The target is a stress-response A/B barrel domain-containing protein from bacteria.

Target sequence: MLHHIVLFTWNDKVPAGHPAIAANELRQYAATLDGLVSYHCGPNAGHTPTAADFAVSAVFEDVAAWHAYDTADEHNRIRAEIFGPYVATRSVIQFDS

Starting antibody Fv, with the heavy and light chains each numbered sequentially: VH: QVQLQESGPGLVKPSETLSLTCTVSGFPVTSYSMHWVRQAPGKGLEWLGVIAHQGTALYNTPFTSRLTISVDTSKNQFSLKLSSVTAADTAVYYCARGKHRAFDHWGQGTLVTVSS VL: EIVLTQSPDFQSVTPKEKVTITCRASQSVSNELHWYQQKPDQSPKLLIKHASELLSGIPSRFSGSGSGTDFTLTINSLEAEDAATYYCQQSRRLPFTFGQGTKLEIK

Computed backbone of the complex, before any changes:
């Protein structure tokens, strides 16, 4: 199984309430995907002072399932329209289990 | 062989809850998005909602307050409950499997009539 | 929500003729457009997925084309068994939506 984790920080243009909008867009997209074992996303819960602002934590059956997720037109729209204007930094790690 | 089959009461009284079960065979119900679609007599198809393979349910906007979709992985089934029904909810109800977001397999459909 | 408008609503056709059904989306659905056939008292049957991908077991006289907002289902040489109602469905965004249907009858 392929683990896919993305951490974001927001820039100073991010509107109030935007992290909830972003989470909802991603959850709606994920609900109909093939080969997805688990999908969780959301804003920083606030328990650690140096944490990022928003995360995606996903598990795919294999790399082909992740590649289909990553390259789909709806994912590209979310990345460009929902994240692109407001993300300052993005860090990604993938690992096998 | 992939098969889906709806079951439940064919007659429901107004204001009561319509309850249906889809029994799935040939694949684990957790491996695909599973959907409910209905068709009023002589009318077109209406998407009601989905349950994702992890159990997250999403509903079409008119139904968000009345519709519950759930899954029972031990029985390889998923279910629909629609509360506070009226005559407008009379329809054939289909369960369907989502694959690459198309509905590649459908149940035979079950007619539910809402009548006093 | 994305509205799909099919044309025509109804068509009476002669066997062996070419039939064209259109589906127009209120906003772009990319290639996330699928076609179903429904015969009386039967479940819908998936014919074409992602605008143009013919499902295994579907006769080659069926084809689909288009992207974005304008899509076409074509039956190249109509057979009597093709008398049915045809629906388009988009999967670009939730809620998924269907066109109103196109009923084909044989003359």
């Amino acid at each position: 199984m392929l683990h896919h984790i993305v951490l974001f920080t927001w820039n100073d243009k991010v509107p109030a309430g935007h992290p909830a909008i972003a989470a909802n867009e991603l959850r709606q997209y994920a609900a109909t995907l093939d080969g997805l074992v688990s999908y969780h996303c959301g804003p920083n819960a606030g328990h650690t002072p140096t944490a990022a602002d928003f995360a995606v934590s996903a598990v795919f059956e294999d790399v082909a399932a992740w590649h289909a997720y990553d390259t789909a037109d709806e994912h590209n729209r979310i990345r460009a329209e929902i994240f692109g204007p407001y993300v300052a930094t993005r860090s990604v790690i993938q690992f096998d289990s | 062989q992939v098969q889906l089959q709806e079951s439940g009461p064919g007659l429901v009284k107004p204001s009561e809850t319509l309850s249906l079960t889809c029994t799935v065979s040939g694949f684990p119900v957790t491996s695909y998005s599973m959907h409910w679609v209905r068709q009023a007599p002589g009318k077109g198809l209406e998407w009601l909602g989905v349950i994702a393979h992890q159990g997250t349910a999403l509903y079409n906007t008119p139904f968000t307050s009345r519709l519950t979709i759930s899954v029972d992985t031990s029985k390889n089934q998923f279910s629909l409950k629609l509360s506070s029904v009226t005559a407008a909810d009379t329809a054939v109800y289909y369960c369907a499997r989502g694959k690459h977001r198309a509905f590649d397999h459908w149940g035979q459909g079950t007619l539910v009539t809402v009548s006093s | 929500e994305i509205v799909l408008t099919q044309s025509p609503d109804f068509q009476s056709v002669t066997p062996k003729e070419k039939v064209t059904i259109t589906c127009r989306a209120s906003q772009s659905v990319s290639n996330e457009l699928h076609w179903y056939q429904q015969k009386p008292d039967q479940s819908p049957k998936l014919l074409i997925k992602h605008a143009s991908e013919l499902l295994s077991g579907i006769p080659s006289r069926f084809s689909g084309s288009g992207s974005g907002t304008d899509f076409t289902l074509t039956i190249n040489s109509l057979e009597a068994e093709d008398a049915a109602t045809y629906y388009c469905q988009q999967s670009r965004r939730l809620p998924f939506t269907f066109g109103q249907g196109t009923k084909l009858e044989i003359k």

All structures and binding effects described here are model predictions, and experiments might show something different.

The first mutant combines heavy L58F in CDR-H2 with heavy H100E in CDR-H3. In the starting design, heavy L58 rests against target Q28 and A31, while heavy H100 packs against target D34 and hydrogen-bonds to it through both backbone and side chain. Predicted affinity increases. Heavy F58 keeps the leucine's contacts and extends along the helix to target R27, whereas heavy E100 retains only the backbone bond to target D34. Wider coverage of the helix may help, but neither edit can be credited separately. Both are carried forward, and this mutant becomes the template, the best design so far, on which further edits are made.

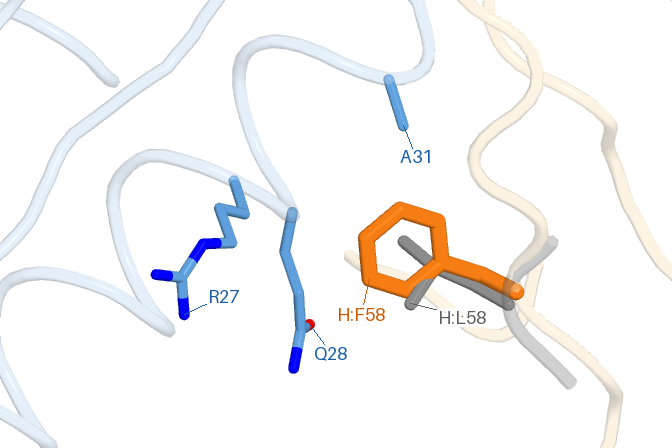
Heavy L58F beside target R27, Q28 and A31, with the old side chain in gray, the new one in orange and the target's residues in blue. In every panel, a dashed line is a polar contact in that particular model; the text goes by what most predictions agree on, which may be fewer bonds.

Heavy K99R exchanges one basic side chain for another at a CDR-H3 position that only grazes target D34. Predicted affinity is essentially unchanged. The arginine is as marginal to the interface as the lysine, probably because neither is placed to pair with the aspartate, and the template keeps heavy K99.

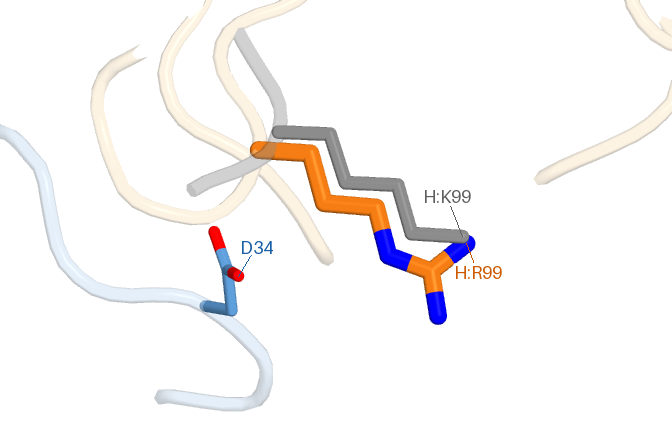
Heavy K99R shown with target D34.

In CDR-L3, light L94I alters the branching of a side chain that lies against target Q28. The modelled interface neither improves nor deteriorates appreciably, and the edit is not retained. The isoleucine touches target T32 as well as Q28, but two aliphatic residues of equal size appear to serve about equally here.

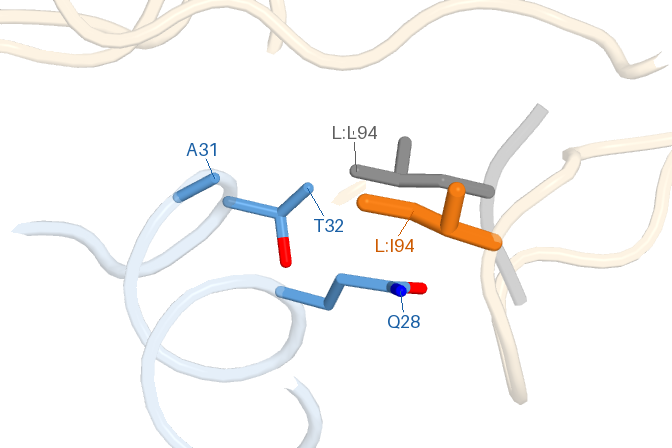
Light L94I with target Q28, A31 and T32.

The next mutant pairs heavy S33N in CDR-H1 with heavy F58W. In the template, the serine contacts target T32 and the phenylalanine spans target R27, Q28 and A31. Predicted affinity decreases sharply. The tryptophan covers the same residues, and the asparagine stays against target T32 while hydrogen-bonding to the backbone of target A31, T32 and L33. Elsewhere, however, heavy S31 loses its hydrogen bonds to target G35 and E61, and heavy Q54 loses its bond to the backbone of target Y39. The larger side chains may displace the neighbouring loop segments, so that bonds gained locally are paid for nearby, although the share of each edit is unknown.

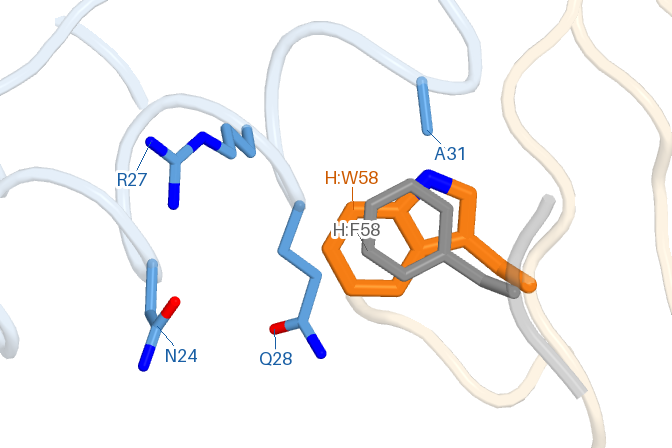
Heavy F58W with target N24, R27, Q28 and A31.

Heavy S33M, made alone, replaces the small serine against target T32 with a long, flexible, hydrophobic side chain. The modelled interface deteriorates severely. No reliable binding arrangement emerges for this mutant, so the methionine's contacts cannot be described. A plausible inference is that there is too little room for a long side chain at the end of the target helix.

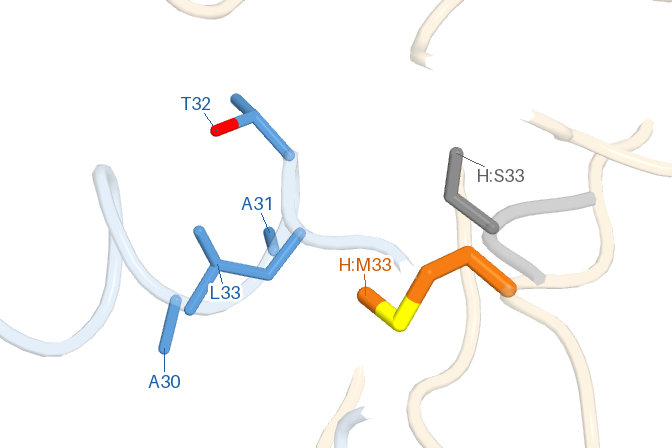
Heavy S33M with target A30, A31, T32 and L33.

Light L94Y puts a phenolic ring in place of the leucine that meets target Q28. Here predicted affinity decreases. The tyrosine lies against target A31 and T32 and hydrogen-bonds to the backbone of A31. Around it, heavy H53 gains contact with target A30, but heavy S33 parts from target T32 and heavy F58 from target R27. Since isoleucine is tolerated at this position, the likely difficulty is the bulk of the ring, which may alter how the helix sits between the two chains.

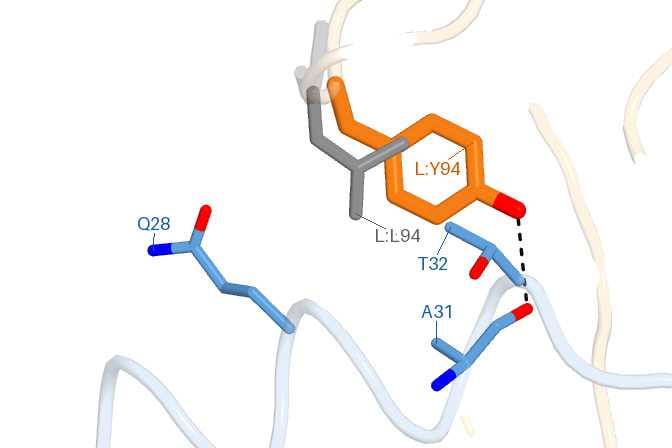
Light L94Y with target Q28, A31 and T32.

Heavy F58P removes the aromatic ring that covers target R27, Q28 and A31. There is little change in predicted affinity, and the template keeps its phenylalanine. The proline reaches only target A31, while light L94 picks up a contact with target T32. Either that contact compensates or broad coverage by heavy position 58 matters little, which is a further reason not to attribute the first mutant's gain to the ring alone.

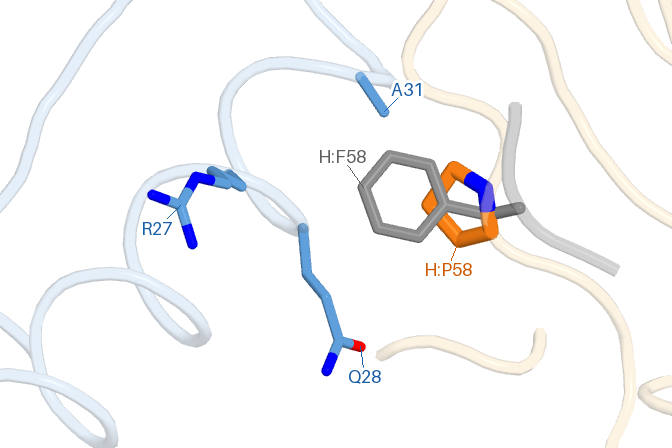
Heavy F58P with target R27, Q28 and A31.

With heavy S33P, the serine beside target T32 gives way to a compact cyclic residue. The modelled interface improves. The proline fits against both target T32 and L33, and heavy H53 gains contacts with target A30, S38 and Y39, although heavy Q54 gives up its hydrogen bond to the backbone of target Y39. Proline probably supplies nonpolar surface without the length of methionine, and its restricted backbone may also steady CDR-H1. The edit joins heavy L58F and H100E in the template.

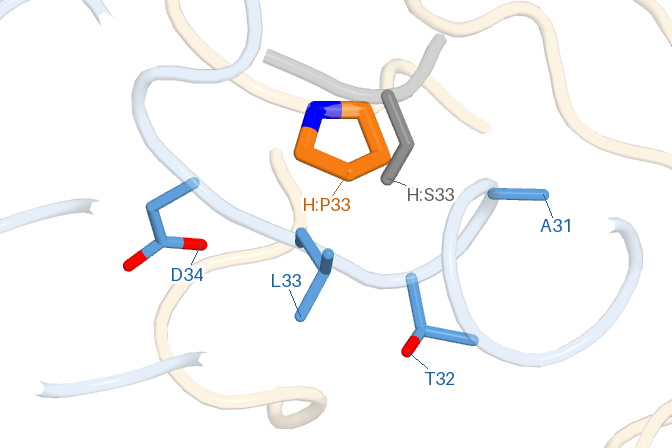
Heavy S33P with target A31, T32, L33 and D34.

Two adjacent CDR-H3 residues change together in heavy E100K and R101F. Beforehand, the backbone of heavy E100 bonds to target D34, and heavy R101 leans on target T32. A large decrease in predicted affinity follows. The mutant cannot be placed on the target with any certainty, so no contacts are available to explain the loss. The charge reversal, the substitution of a rigid ring for a flexible arginine, or both could be responsible.

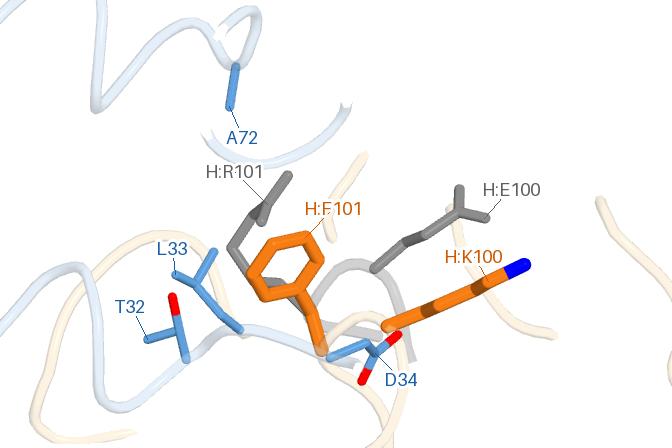
Heavy E100K and R101F with target T32, L33, D34 and A72.

Light R92Q neutralizes a CDR-L3 arginine that forms a salt bridge with target E74 but also lies against the positively charged target R77. Predicted affinity holds about level. The glutamine hydrogen-bonds to target E74, so the loss of the salt bridge is plausibly offset by the new bond and by relief from repulsion. The template retains the arginine.

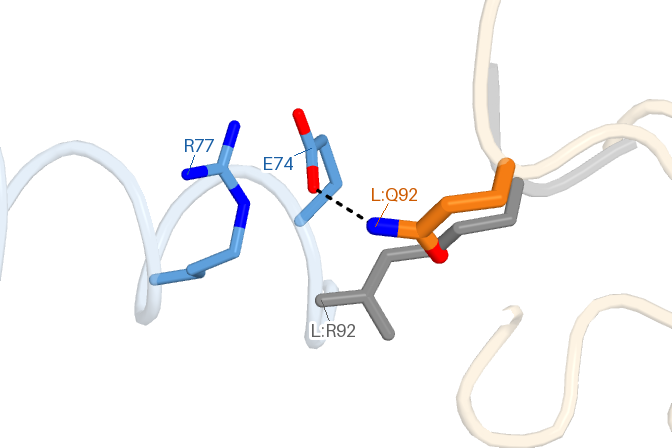
Light R92Q with target E74 and R77.

In CDR-L1, light N31G removes a side chain that only brushes target D73. The modelled interface is about as good as before, and the edit is not carried forward. The glycine has no persistent contact with the target, which suggests that the asparagine contributes little at this edge of the site.

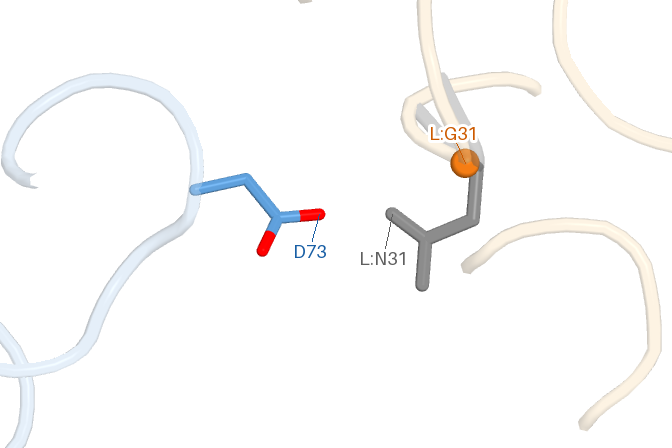
Light N31G shown with target D73.

Heavy H53N and light F96L shrink one ring-bearing residue in each chain. In the template, heavy H53 nestles among target A30, L36, S38 and Y39, and light F96 touches target T32. The modelled interface deteriorates. The asparagine contacts only target L36, bonding to its backbone, and the leucine makes no lasting contact. Heavy P33 gains target D34, and heavy Q54 trades its hydrogen bond to target H40 for one to the backbone of Y39, while heavy S31 loses its bonds to target G35 and E61. Reduced packing is a likely cause, though the loss cannot be assigned to either ring.

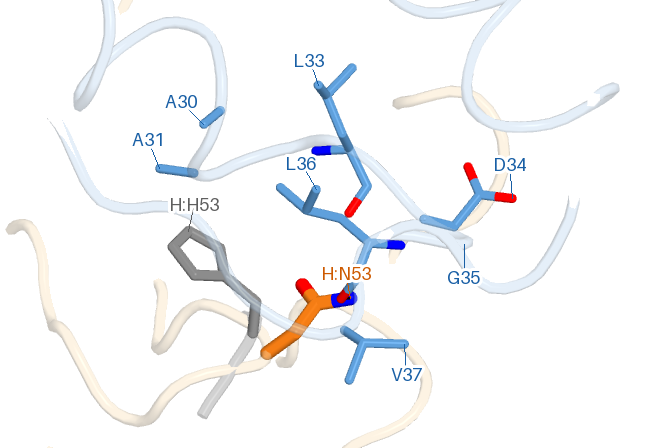
Heavy H53N with target A30, A31 and L33 through V37.

Heavy R101H, on its own, shortens the arginine that rests on target T32 to an imidazole side chain. Predicted affinity decreases steeply. The histidine still touches target T32 and even adds a hydrogen bond to it, so the contacts do not account for the result. Arginine's reach, flexibility or positive charge may matter, as histidine is shorter and mostly uncharged at neutral pH.

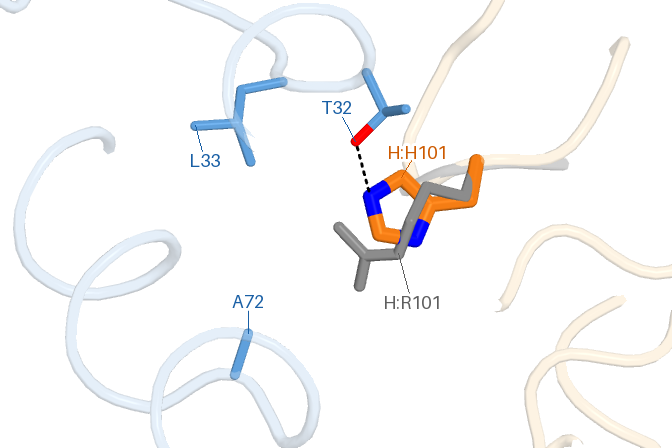
Heavy R101H with target T32, L33 and A72.

Another mutant combines heavy S31V with the reversion heavy P33S. Heavy S31 shares a backbone-to-backbone hydrogen bond with target G35 and also bonds to target E61, while heavy P33 sits against target T32 and L33. The result is a decrease in predicted affinity. The valine preserves the backbone bond but, lacking a hydroxyl, merely touches target E61, and the restored serine reaches only target T32. Heavy H53 also loses target Y39, and light L94 loses target T32. Undoing the favourable proline probably explains at least part of the decline, leaving the valine's own effect uncertain.

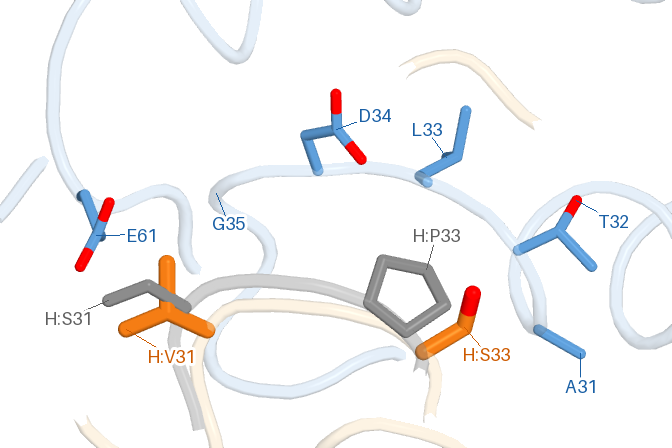
Heavy S31V and P33S with target A31 through G35 and E61.

Heavy P33K and R101Y change two residues that converge on target T32, the proline also meeting target L33. The modelled interface deteriorates greatly. The mutant has no well-defined position on the target, and its contacts remain unknown. The result is consistent with the separate losses from a long side chain at heavy position 33 and from replacing heavy R101, so either edit might be enough to cause it.

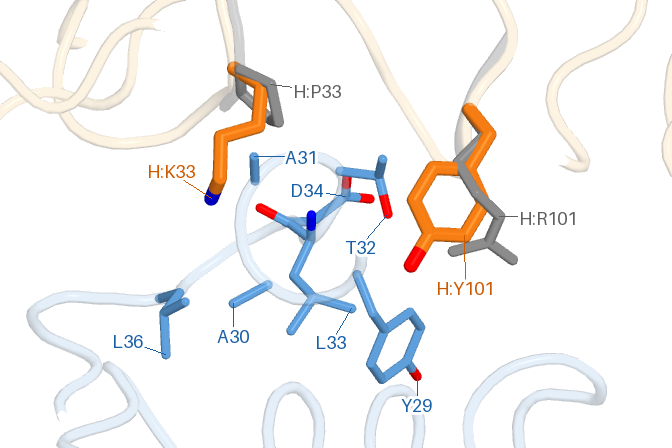
Heavy P33K and R101Y, superimposed on the template's pose, with target Y29 through D34 and L36.

Heavy G98A adds a methyl group to a CDR-H3 glycine that makes only glancing contact with target D34. Predicted affinity increases. The alanine is just as peripheral, so direct contacts offer no explanation. Because alanine allows fewer backbone conformations than glycine, it may help hold the loop in a shape that presents heavy E100 and R101 to the target. This edit is added to the template.

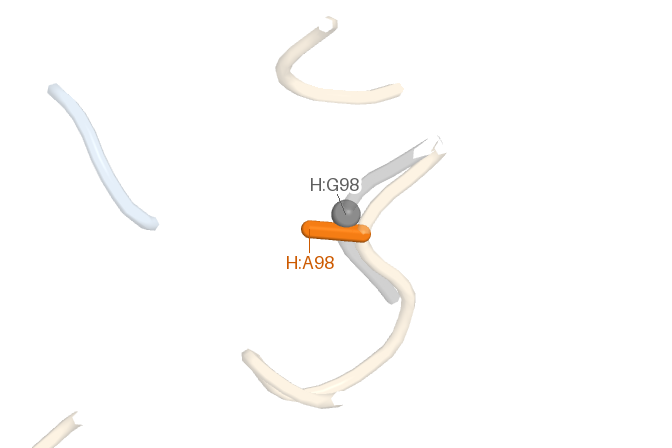
Heavy G98A, with no target residue near enough to be drawn.

Heavy S31R is combined with heavy R101N. The serine hydrogen-bonds to target G35 and E61, and the outgoing arginine lies against target T32. Relative to the updated template, the modelled interface deteriorates. Heavy R31 keeps the backbone bond to target G35, packs against G35 and E61, and forms a salt bridge with the latter, whereas heavy N101 scarcely reaches target T32. Given the other replacements of heavy R101, its loss probably outweighs whatever the salt bridge offers, but neither of these edits is tested alone.

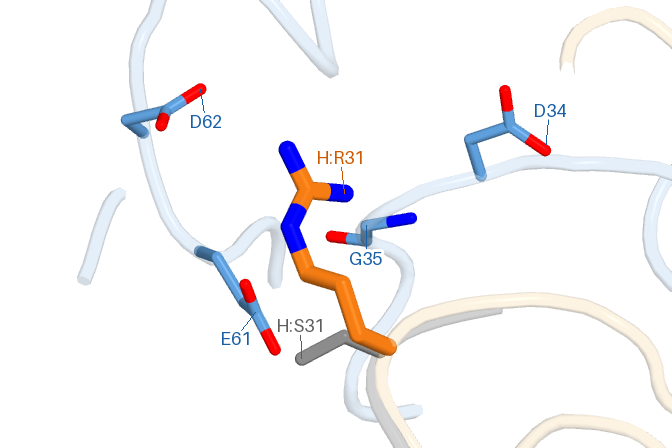
Heavy S31R with target D34, G35, E61 and D62.

The best design of the series carries heavy S33P, L58F, G98A and H100E, with the light chain unchanged. Its predicted affinity is far higher than that of the starting design, and its interface is modelled with confidence.

Final sequence: VH: QVQLQESGPGLVKPSETLSLTCTVSGFPVTSYPMHWVRQAPGKGLEWLGVIAHQGTAFYNTPFTSRLTISVDTSKNQFSLKLSSVTAADTAVYYCARAKERAFDHWGQGTLVTVSS VL: EIVLTQSPDFQSVTPKEKVTITCRASQSVSNELHWYQQKPDQSPKLLIKHASELLSGIPSRFSGSGSGTDFTLTINSLEAEDAATYYCQQSRRLPFTFGQGTKLEIK

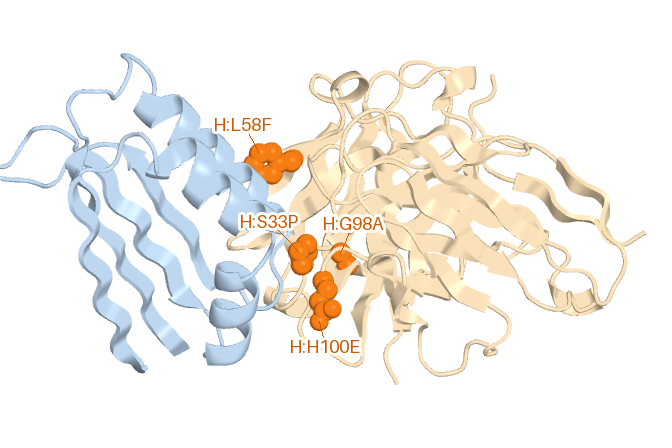
The whole final complex, with the target in pale blue, the binder in pale orange and the side chains that differ from the start as orange spheres.

Taken together, the predictions favor a binder that closely surrounds the end of the target helix at A31 and T32 and follows the adjoining loop into the strand at V37 to H40. The clearest preferences are for a compact proline at heavy position 33 and an arginine at heavy position 101, both against target T32. Alanine is preferred to glycine at heavy position 98, perhaps for loop shape. Light position 94 suits a medium aliphatic residue, either leucine or isoleucine. Evidence from paired edits, which is less direct, supports keeping the rings of heavy H53 and light F96, the hydrogen bonds from heavy S31 to target G35 and E61, and the combination of heavy F58 and E100, although proline also serves at heavy position 58.

On the other target helix, light S30 bonds to target D73 and light R93 forms salt bridges with target E74 and with E25 of the first helix, but neither position is varied. Light R92, light N31 and heavy K99 each tolerate the one substitution tried. The predictions disfavor long side chains at heavy position 33, a bulky aromatic residue at light position 94 and replacement of heavy R101. They also favor preserving the fit around target T32 over adding an isolated hydrogen bond or salt bridge, since several mutants gain such a bond and still lose predicted affinity.